# Designing a minibinder for a HicB family antitoxin

The target is a type II toxin-antitoxin system HicB family antitoxin from Bacteroidales.

Target sequence: MKTNKTNLLEYKGYYGSVEFDLDSKKLYGQLLGIKGAYIYEGNTLEELENDFKQFVDDYLYDCAHDGVKPQKPNLGSLNVRLKPKTYLMAVREAKREGISLNRYINKAVDSLIGD

Starting binder: SEEEAERRRRLVEELASMSLEEILDYFVARASEDYPEAIRELESKMADVAAVPGPEAARAARQLRSARAYLRFMR

Predicted complex (target, then binder):
Amino acid sequence: MKTNKTNLLEYKGYYGSVEFDLDSKKLYGQLLGIKGAYIYEGNTLEELENDFKQFVDDYLYDCAHDGVKPQKPNLGSLNVRLKPKTYLMAVREAKREGISLNRYINKAVDSLIGD
Amino acid sequence: SEEEAERRRRLVEELASMSLEEILDYFVARASEDYPEAIRELESKMADVAAVPGPEAARAARQLRSARAYLRFMR
């Protein structure tokens, strides 16, 4: 399993969030980019990771049981509506840099994340 | 008792025939009408399932735990 600076869990090509609930003082998370509400939890990171792996395996089992191919997580694509002025400025700046609008937006978001 | 054990096995079989989404939809609907009762029912079923051995029971337990986590953390 792989974790990075963004507090994401990874198992068999699926990703999950890592969250902390102050009221219960438990870690929890949700499978990302997959239809369904797969919430896992744990008192420690190890327990959380094991629960996450169990839910990925359960998702795969459910897909097999229902005769459906498991979906790959859709984490790299979304529909976004930019403000008109922001859109126009982004298009011009991307063109000035010689890159696509998509690459420009990714670069801008990467910069905001500070990685 | 033997009656309790049979009831618990039937519960596991029922849950095993359902997807997590179906289980969650049920408890979300119950919670919208009476949240404390929905949680009590859910935790009662979790206890019953925990008493049953086997992989189907283990999966049912995880599904019920996920439904409870959803009601607690995502509502």
């Amino acid at each position: 399993m792989k974790t990075n600076k963004t507090n994401l869990l990874e198992y068999k090509g699926y990703y999950g969030s890592v969250e902390f609930d102050l009221d219960s003082k438990k870690l929890y998370g949700q499978l990302l980019g997959i239809k369904g509400a797969y919430i896992y939890e744990g008192n420690t990171l190890e327990e959380l990771e094991n629960d996450f792996k169990q839910f990925v395996d359960d998702y795969l089992y459910d897909c097999a049981h229902d005769g459906v191919k498991p979906q790959k997580p859709n984490l790299g694509s979304l529909n976004v509506r930019l403000k008109p002025k922001t859109y126009l400025m982004a298009v011009r700046e991307a063109k000035r840099e010689g890159i696509s609008l998509n690459r420009y937006i990714n670069k801008a978001v990467d910069s905001l994340i500070g990685d | 008792s033997e009656e309790e054990a049979e009831r618990r096995r039937r519960l596991v079989e029922e849950l095993a025939s359902m997807s997590l989404e179906e289980i969650l939809d049920y408890f979300v609907a119950r919670a919208s009408e009476d949240y404390p009762e929905a949680i009590r029912e859910l935790e009662s079923k979790m206890a019953d399932v925990a008493a049953v051995p086997g992989p189907e029971a283990a999966r049912a337990a995880r599904q019920l735990r996920s439904a409870r986590a959803y009601l607690r953390f995502m509502r």

Every structure and binding effect below is a computer prediction, not a measurement.

## 1. Position 65

Problem: The starting binder is the first template, the design to beat. Is tyrosine in place of its Arg65, in helix 4, worth pursuing?

Solution: No, it is predicted to bind worse. Arg65 forms a salt bridge with target Asp51, which neutral tyrosine cannot replace. The variant's placement is uncertain.

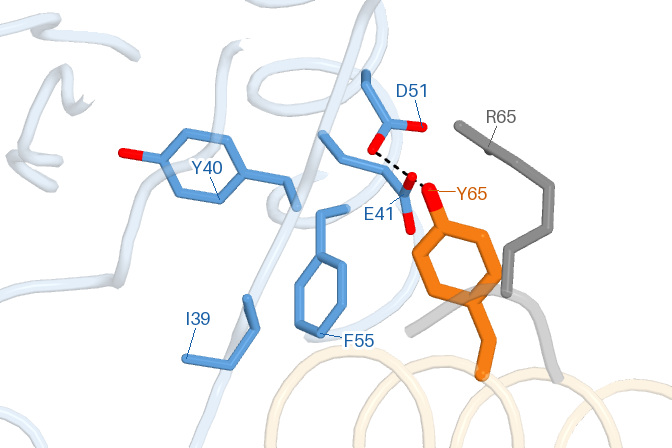
Tyrosine (orange) replaces Arg65 (gray) near target Glu41, Asp51 and Phe55 (blue). These views use one predicted model apiece and draw its polar contacts as dashes; some don't hold up in repeat predictions, and the text doesn't count them.

## 2. Position 20

Problem: Does histidine in place of Leu20, in helix 2, tighten the binder's hold?

Solution: Seemingly yes, in the model. Leucine only rests against target Tyr38. Histidine keeps that contact, packs against target Ala37 and hydrogen-bonds to its backbone, suggesting that a polar ring suits this loop. This variant becomes the template.

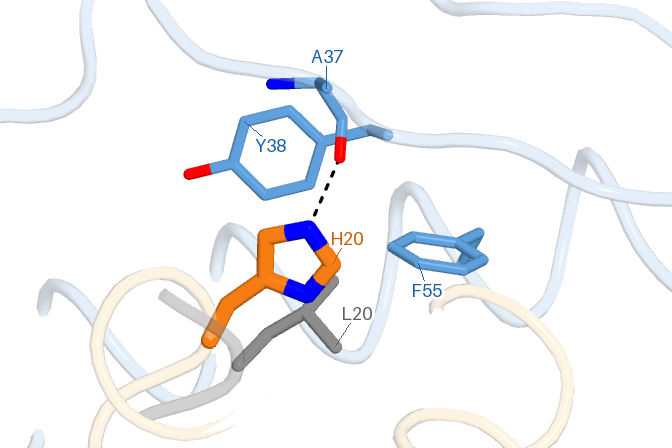
Histidine replaces Leu20 near target Ala37 and Tyr38.

## 3. Position 68

Problem: What is the verdict on aspartate in place of Arg68, in helix 4?

Solution: Detrimental, as predicted binding goes. Arginine lies near target Lys26, a like charge, but pairs with target Glu41. Aspartate probably turns that attraction into repulsion.

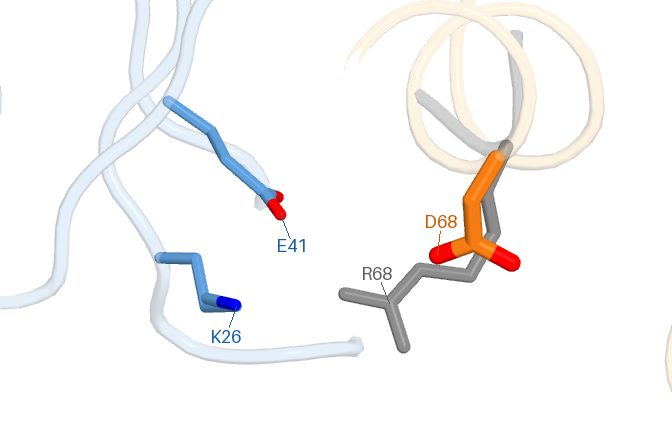
Aspartate replaces Arg68 near target Lys26 and Glu41.

## 4. Positions 42, 61, 69 and 74

Problem: With valine in place of Leu42 (helix 3), plus leucine for Ala61 and serines for Ala69 and Met74 (helix 4), does the binder hold on as well?

Solution: No, its modelled hold is weaker. Ser69 adds a hydrogen bond to target Glu41, but Ser74 loses most of methionine's packing against target Tyr28 and Ile39, a possible cause. Positions 42 and 61 make no lasting contact.

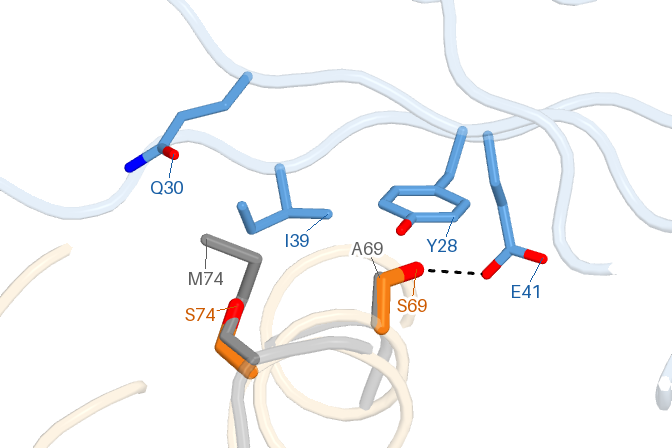
Serines replace Ala69 and Met74 near target Tyr28, Ile39 and Glu41.

## 5. Position 70

Problem: Is tryptophan in place of Tyr70, in helix 4, worth pursuing?

Solution: Not on this template, where predicted binding worsens. Tyrosine touches target Ala37 and Ile39, while the larger ring keeps only Ile39. Binder Phe73 also loses contact with target Glu41.

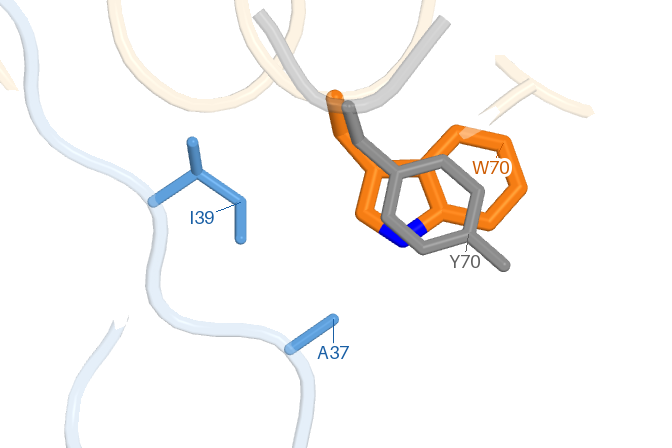
Tryptophan replaces Tyr70 near target Ala37 and Ile39.

## 6. Positions 59 and 69

Problem: Do lysine in place of Arg59 and arginine in place of Ala69, both in helix 4, tighten the hold?

Solution: Seemingly not; the predicted grip loosens greatly. In the template, Arg59 pairs with target Asp62 and Ala69 touches target Ile39. The variant has no reliable placement, so its contacts cannot explain the loss.

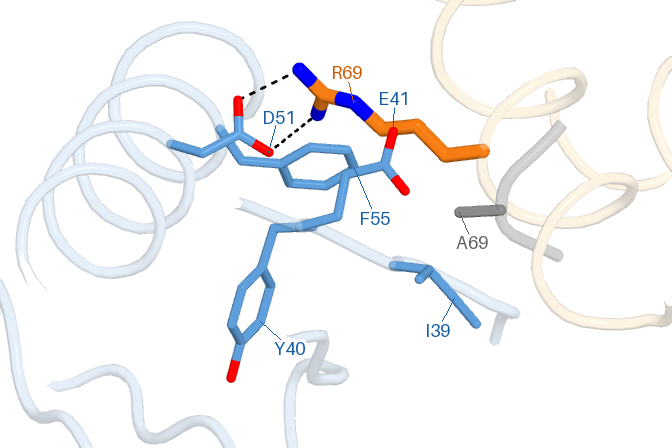
Arginine replaces Ala69 near target Ile39 and Glu41.

## 7. Positions 21, 59, 69 and 73

Problem: What is the verdict on those two substitutions together with glutamine in place of Glu21 (helix 2) and leucine in place of Phe73 (helix 4)?

Solution: Beneficial, by prediction. Arg69 bridges target Asp21 and Glu41 and lies against target Tyr28 and Ile39. Lys59 keeps the bridge to target Asp62, and Gln21 gains a hydrogen bond to the target's Ala37 backbone.

Leu73 keeps target Tyr28 but gives up phenylalanine's contacts with the two acids, perhaps making room for Arg69. The two added substitutions reverse variant 6's outcome, though their shares are unknown. All four enter the template.

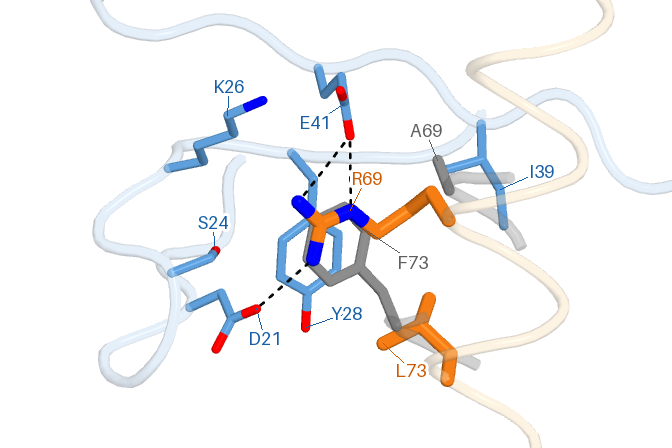
Arginine replaces Ala69 and leucine replaces Phe73 near target Asp21, Tyr28 and Glu41.

## 8. Positions 63 and 70

Problem: With glycine in place of Gln63 and tryptophan in place of Tyr70, both in helix 4, does the binder hold on as well?

Solution: Yes, and even better in the model. Tryptophan again keeps only target Ile39, and glycine drops a faint contact with target Phe55. Binder His20 switches its hydrogen bond from target Ala37 to Asp58, and binder Ser19 reaches target Asp62. Removing glutamine's side chain may allow this rearrangement. Both substitutions enter the template.

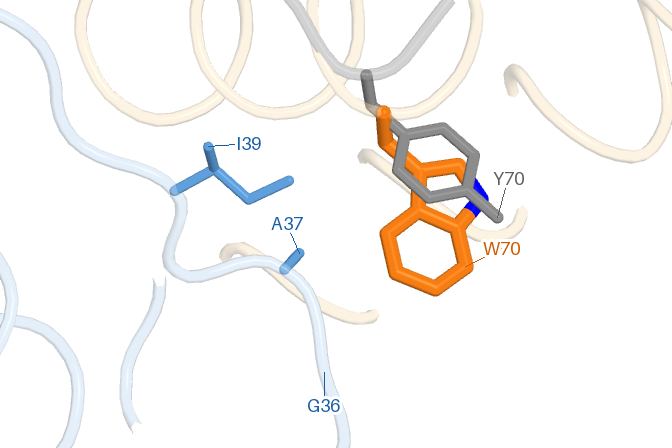
Tryptophan replaces Tyr70 near target Gly36, Ala37 and Ile39.

## 9. Positions 21, 59 and 69

Problem: Is a variant with glutamate in place of Gln21, arginine for Lys59 and serine for Arg69 worth pursuing?

Solution: No, it is predicted to bind far worse, with no dependable placement. Serine cannot reproduce Arg69's two salt bridges, and glutamate adds negative charge facing an acidic target. Either could contribute.

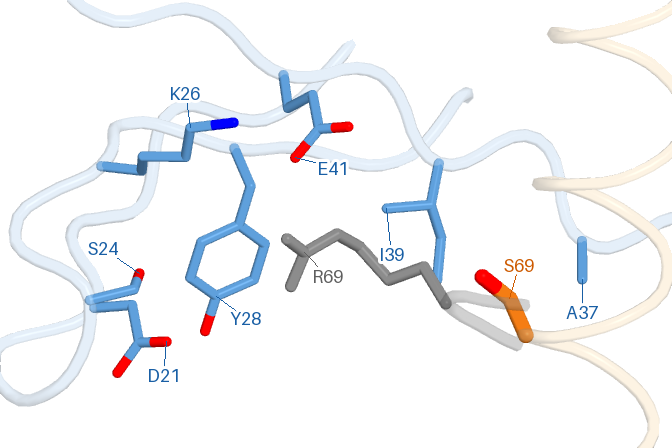
Serine replaces Arg69 near target Asp21, Tyr28 and Glu41.

## 10. Positions 20 and 59

Problem: Do proline in place of His20 and arginine in place of Lys59 tighten the hold?

Solution: Seemingly not; the modelled grip is much looser and the placement unresolved. His20 hydrogen-bonds to target Asp58 and, through its backbone, to target Asp62. Proline has neither a polar side chain nor a backbone NH, making it the likelier cause.

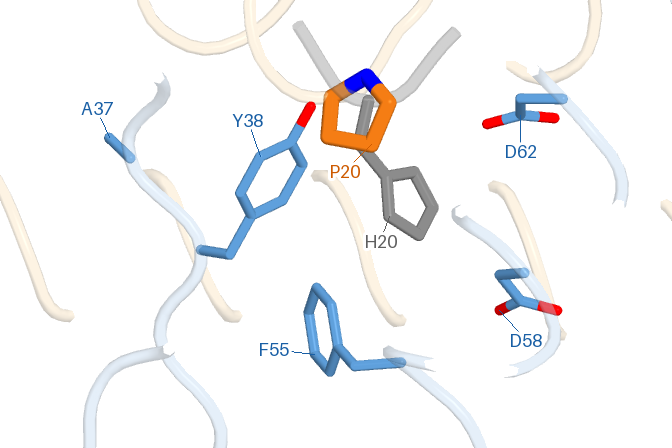
Proline replaces His20 near target Tyr38, Asp58 and Asp62.

## 11. Positions 42, 48 and 60

Problem: What is the verdict on isoleucine in place of Leu42 and glutamate for Asp48 (helix 3), with valine for Ala60 (helix 4)?

Solution: Beneficial, according to the prediction. None steadily touches the target before or after, and binder Gln21 loses its hydrogen bond, so contacts do not explain the gain. All three enter the template.

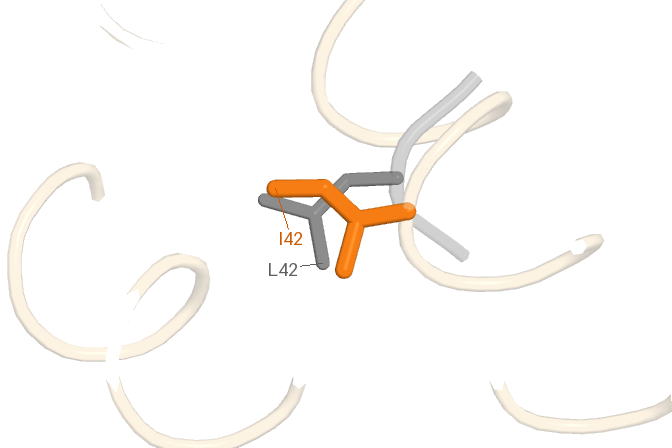
Isoleucine replaces Leu42, with no target residue close enough to show.

## 12. Positions 59 and 69

Problem: With arginine in place of Lys59 and glycine in place of Arg69, does the binder hold on as well?

Solution: No, its predicted hold is far weaker. Arg59 reproduces lysine's contacts with target Asp58, Tyr61 and Asp62. Gly69 loses both salt bridges and only grazes target Ile39, so it probably accounts for more of the decline.

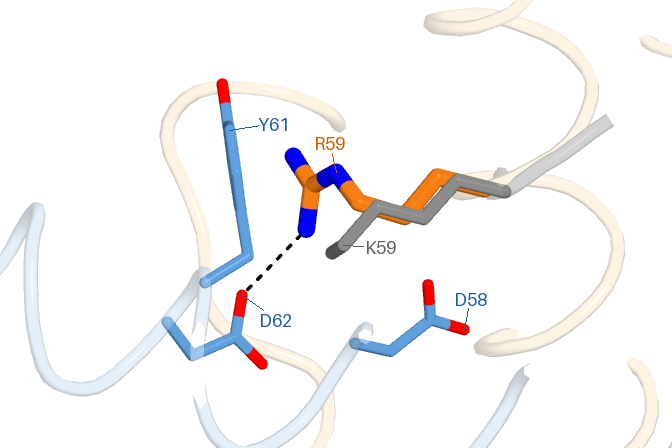
Arginine replaces Lys59 near target Asp58, Tyr61 and Asp62.

## 13. Positions 19, 24, 66 and 69

Problem: Is asparagine in place of Ser19 (a loop), with isoleucine for Leu24 (helix 2), histidine for Ser66 (helix 4) and glutamine for Arg69, worth pursuing?

Solution: No, computed binding is far worse. Asn19 gains a hydrogen bond to target Asp66, and Ile24 still touches target Ala37. However, His66 trades serine's hydrogen bonds to the target's Ala37 and Ile39 backbone for one to Asp51, and neutral Gln69 forms no salt bridges. These losses plausibly outweigh the gains.

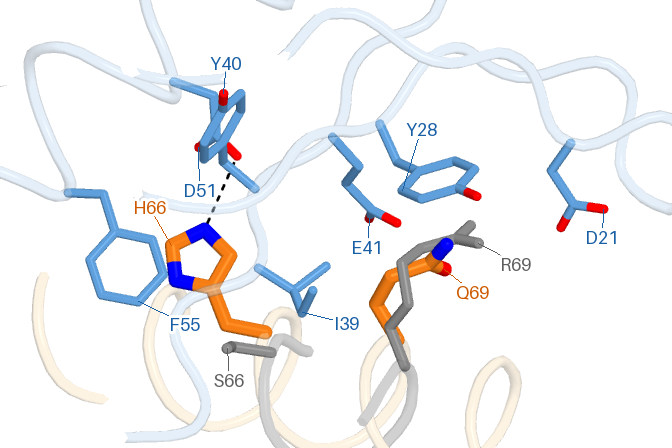
Histidine replaces Ser66 and glutamine replaces Arg69 near target Ile39, Glu41 and Asp51.

## 14. Positions 19 and 69

Problem: Do threonine in place of Ser19 and lysine in place of Arg69 tighten the hold?

Solution: Seemingly not; the predicted grip stays similar, and the template stands. Thr19 still touches target Asp62. Lys69 keeps the bridge to target Asp21 and the packing against Tyr28 and Ile39, while binder Arg65 takes over target Glu41. Another long, positive side chain apparently suffices.

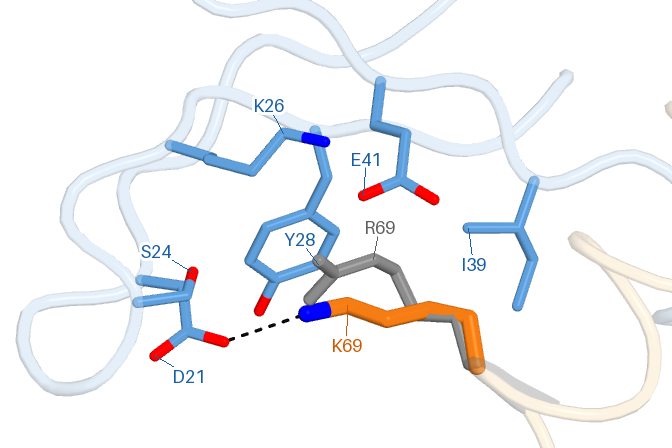
Lysine replaces Arg69 near target Asp21, Tyr28 and Glu41.

## 15. Positions 17, 24, 62 and 65

Problem: What is the verdict on leucine in place of Ser17 (helix 1), alanine for Leu24, phenylalanine for Arg62 (helix 4) and tyrosine for Arg65?

Solution: Strongly detrimental in the prediction, with no trustworthy placement. The aromatic rings cannot replace the arginines' salt bridges to target Asp58 and Asp51, a likely cost. Alanine also offers target Ala37 less surface, while Ser17 has little contact to lose.

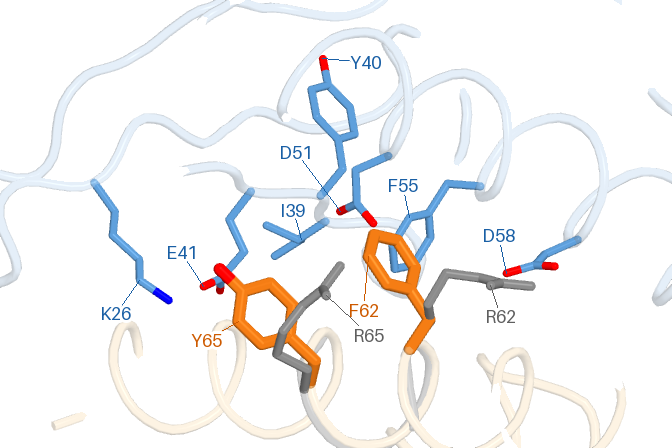
Phenylalanine replaces Arg62 and tyrosine replaces Arg65 near target Asp51 and Asp58, with the variant overlaid on the template's pose.

## 16. Positions 65 and 69

Problem: With histidine in place of Arg65 and methionine in place of Arg69, does the binder hold on as well?

Solution: No, its modelled hold is much poorer. His65 hydrogen-bonds to target Glu41, and Met69 touches target Ile39 and Glu41, but three salt bridges disappear. Length without charge seems insufficient.

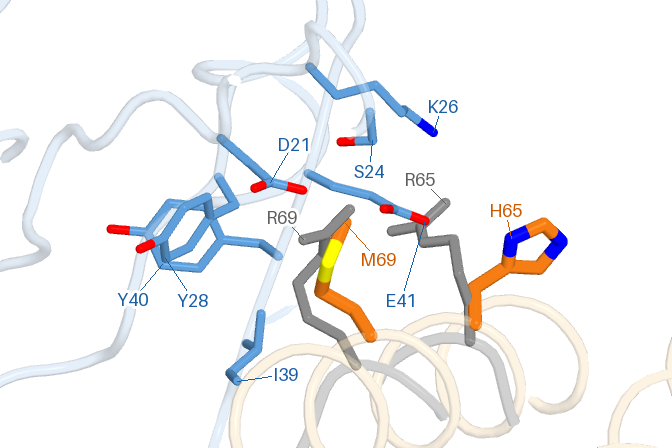
Histidine replaces Arg65 and methionine replaces Arg69 near target Asp21, Ile39 and Glu41.

## 17. Positions 24, 66, 69 and 72

Problem: Is phenylalanine in place of Leu24, with aspartate for Ser66, alanine for Arg69 and glutamine for Arg72 (helix 4), worth pursuing?

Solution: No, predicted binding is far worse and the placement doubtful. Arg72 has no steady contact to lose, but alanine removes Arg69's bridges, and aspartate puts a charge where serine nestles against target Ile39 and Phe55. No single cause is isolated.

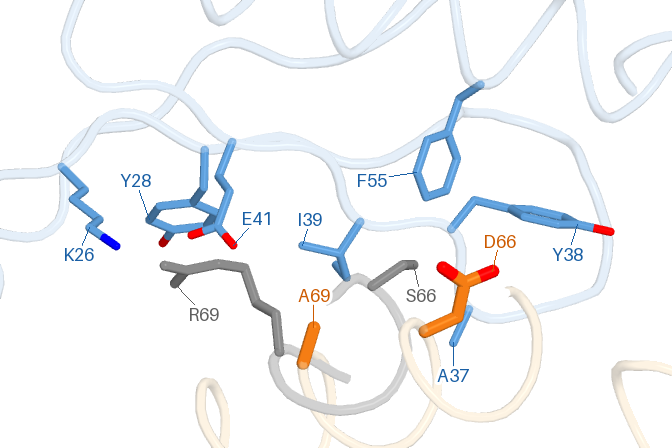
Aspartate replaces Ser66 and alanine replaces Arg69 near target Ile39, Glu41 and Phe55.

## 18. Positions 24 and 69

Problem: Do methionine in place of Leu24 and histidine in place of Arg69 tighten the hold?

Solution: Seemingly not; the computed grip loosens sharply. Met24 only brushes target Ala37, and His69 keeps just target Ile39. Histidine, shorter and mostly neutral, probably serves the target's acids poorly.

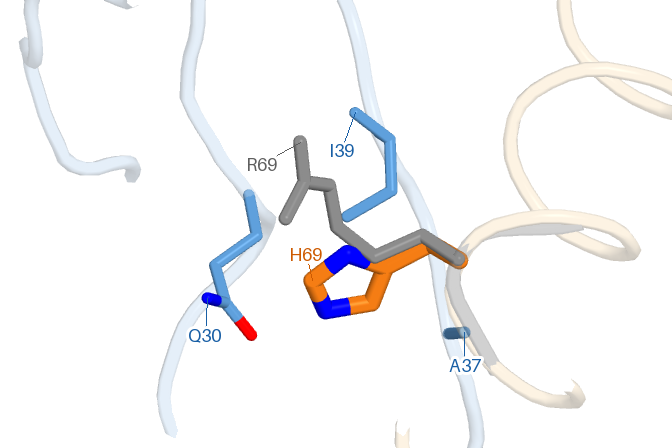
Histidine replaces Arg69 near target Ala37 and Ile39, with the template overlaid on the variant's pose.

## What the predictions favor

Variant 11 is the best overall, predicted to bind far better than the start, with a confidently modelled interface.

Final binder: SEEEAERRRRLVEELASMSHQEILDYFVARASEDYPEAIREIESKMAEVAAVPGPEAAKVARGLRSARRWLRLMR

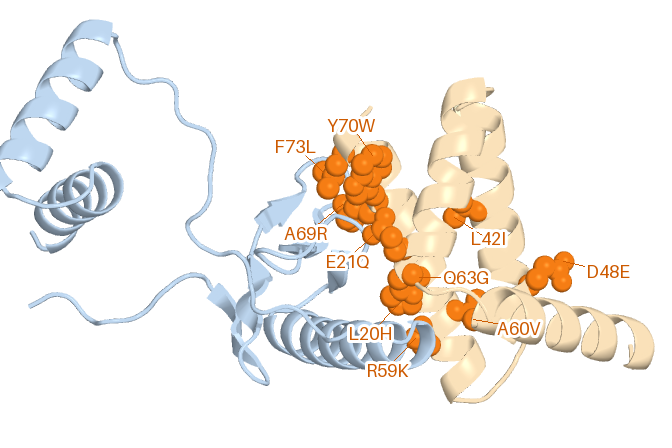
The final complex shows the target in pale blue, the binder in pale orange and its changed side chains as orange spheres.

The predictions favor positive charges along binder helix 4: Lys59, Arg62 and Arg65 meet target Asp62, Asp58 and Asp51, respectively, and Arg69 meets target Asp21 and Glu41. Position 69 suits arginine or lysine, although arginine helps only in variants that also carry Gln21 and Leu73.

They also favor small, polar Ser66 against the target backbone, and His20 for packing and hydrogen bonding. Binder Leu24, Trp70 and Leu73 cover target Ala37, Ile39 and Tyr28, with tryptophan's value depending on its surroundings.

Avoid aspartate at binder position 68 and tyrosine at 65. Combined substitutions also argue, less directly, against proline at 20, bulk or negative charge at 66, and removing the positive charge at 62 or 69.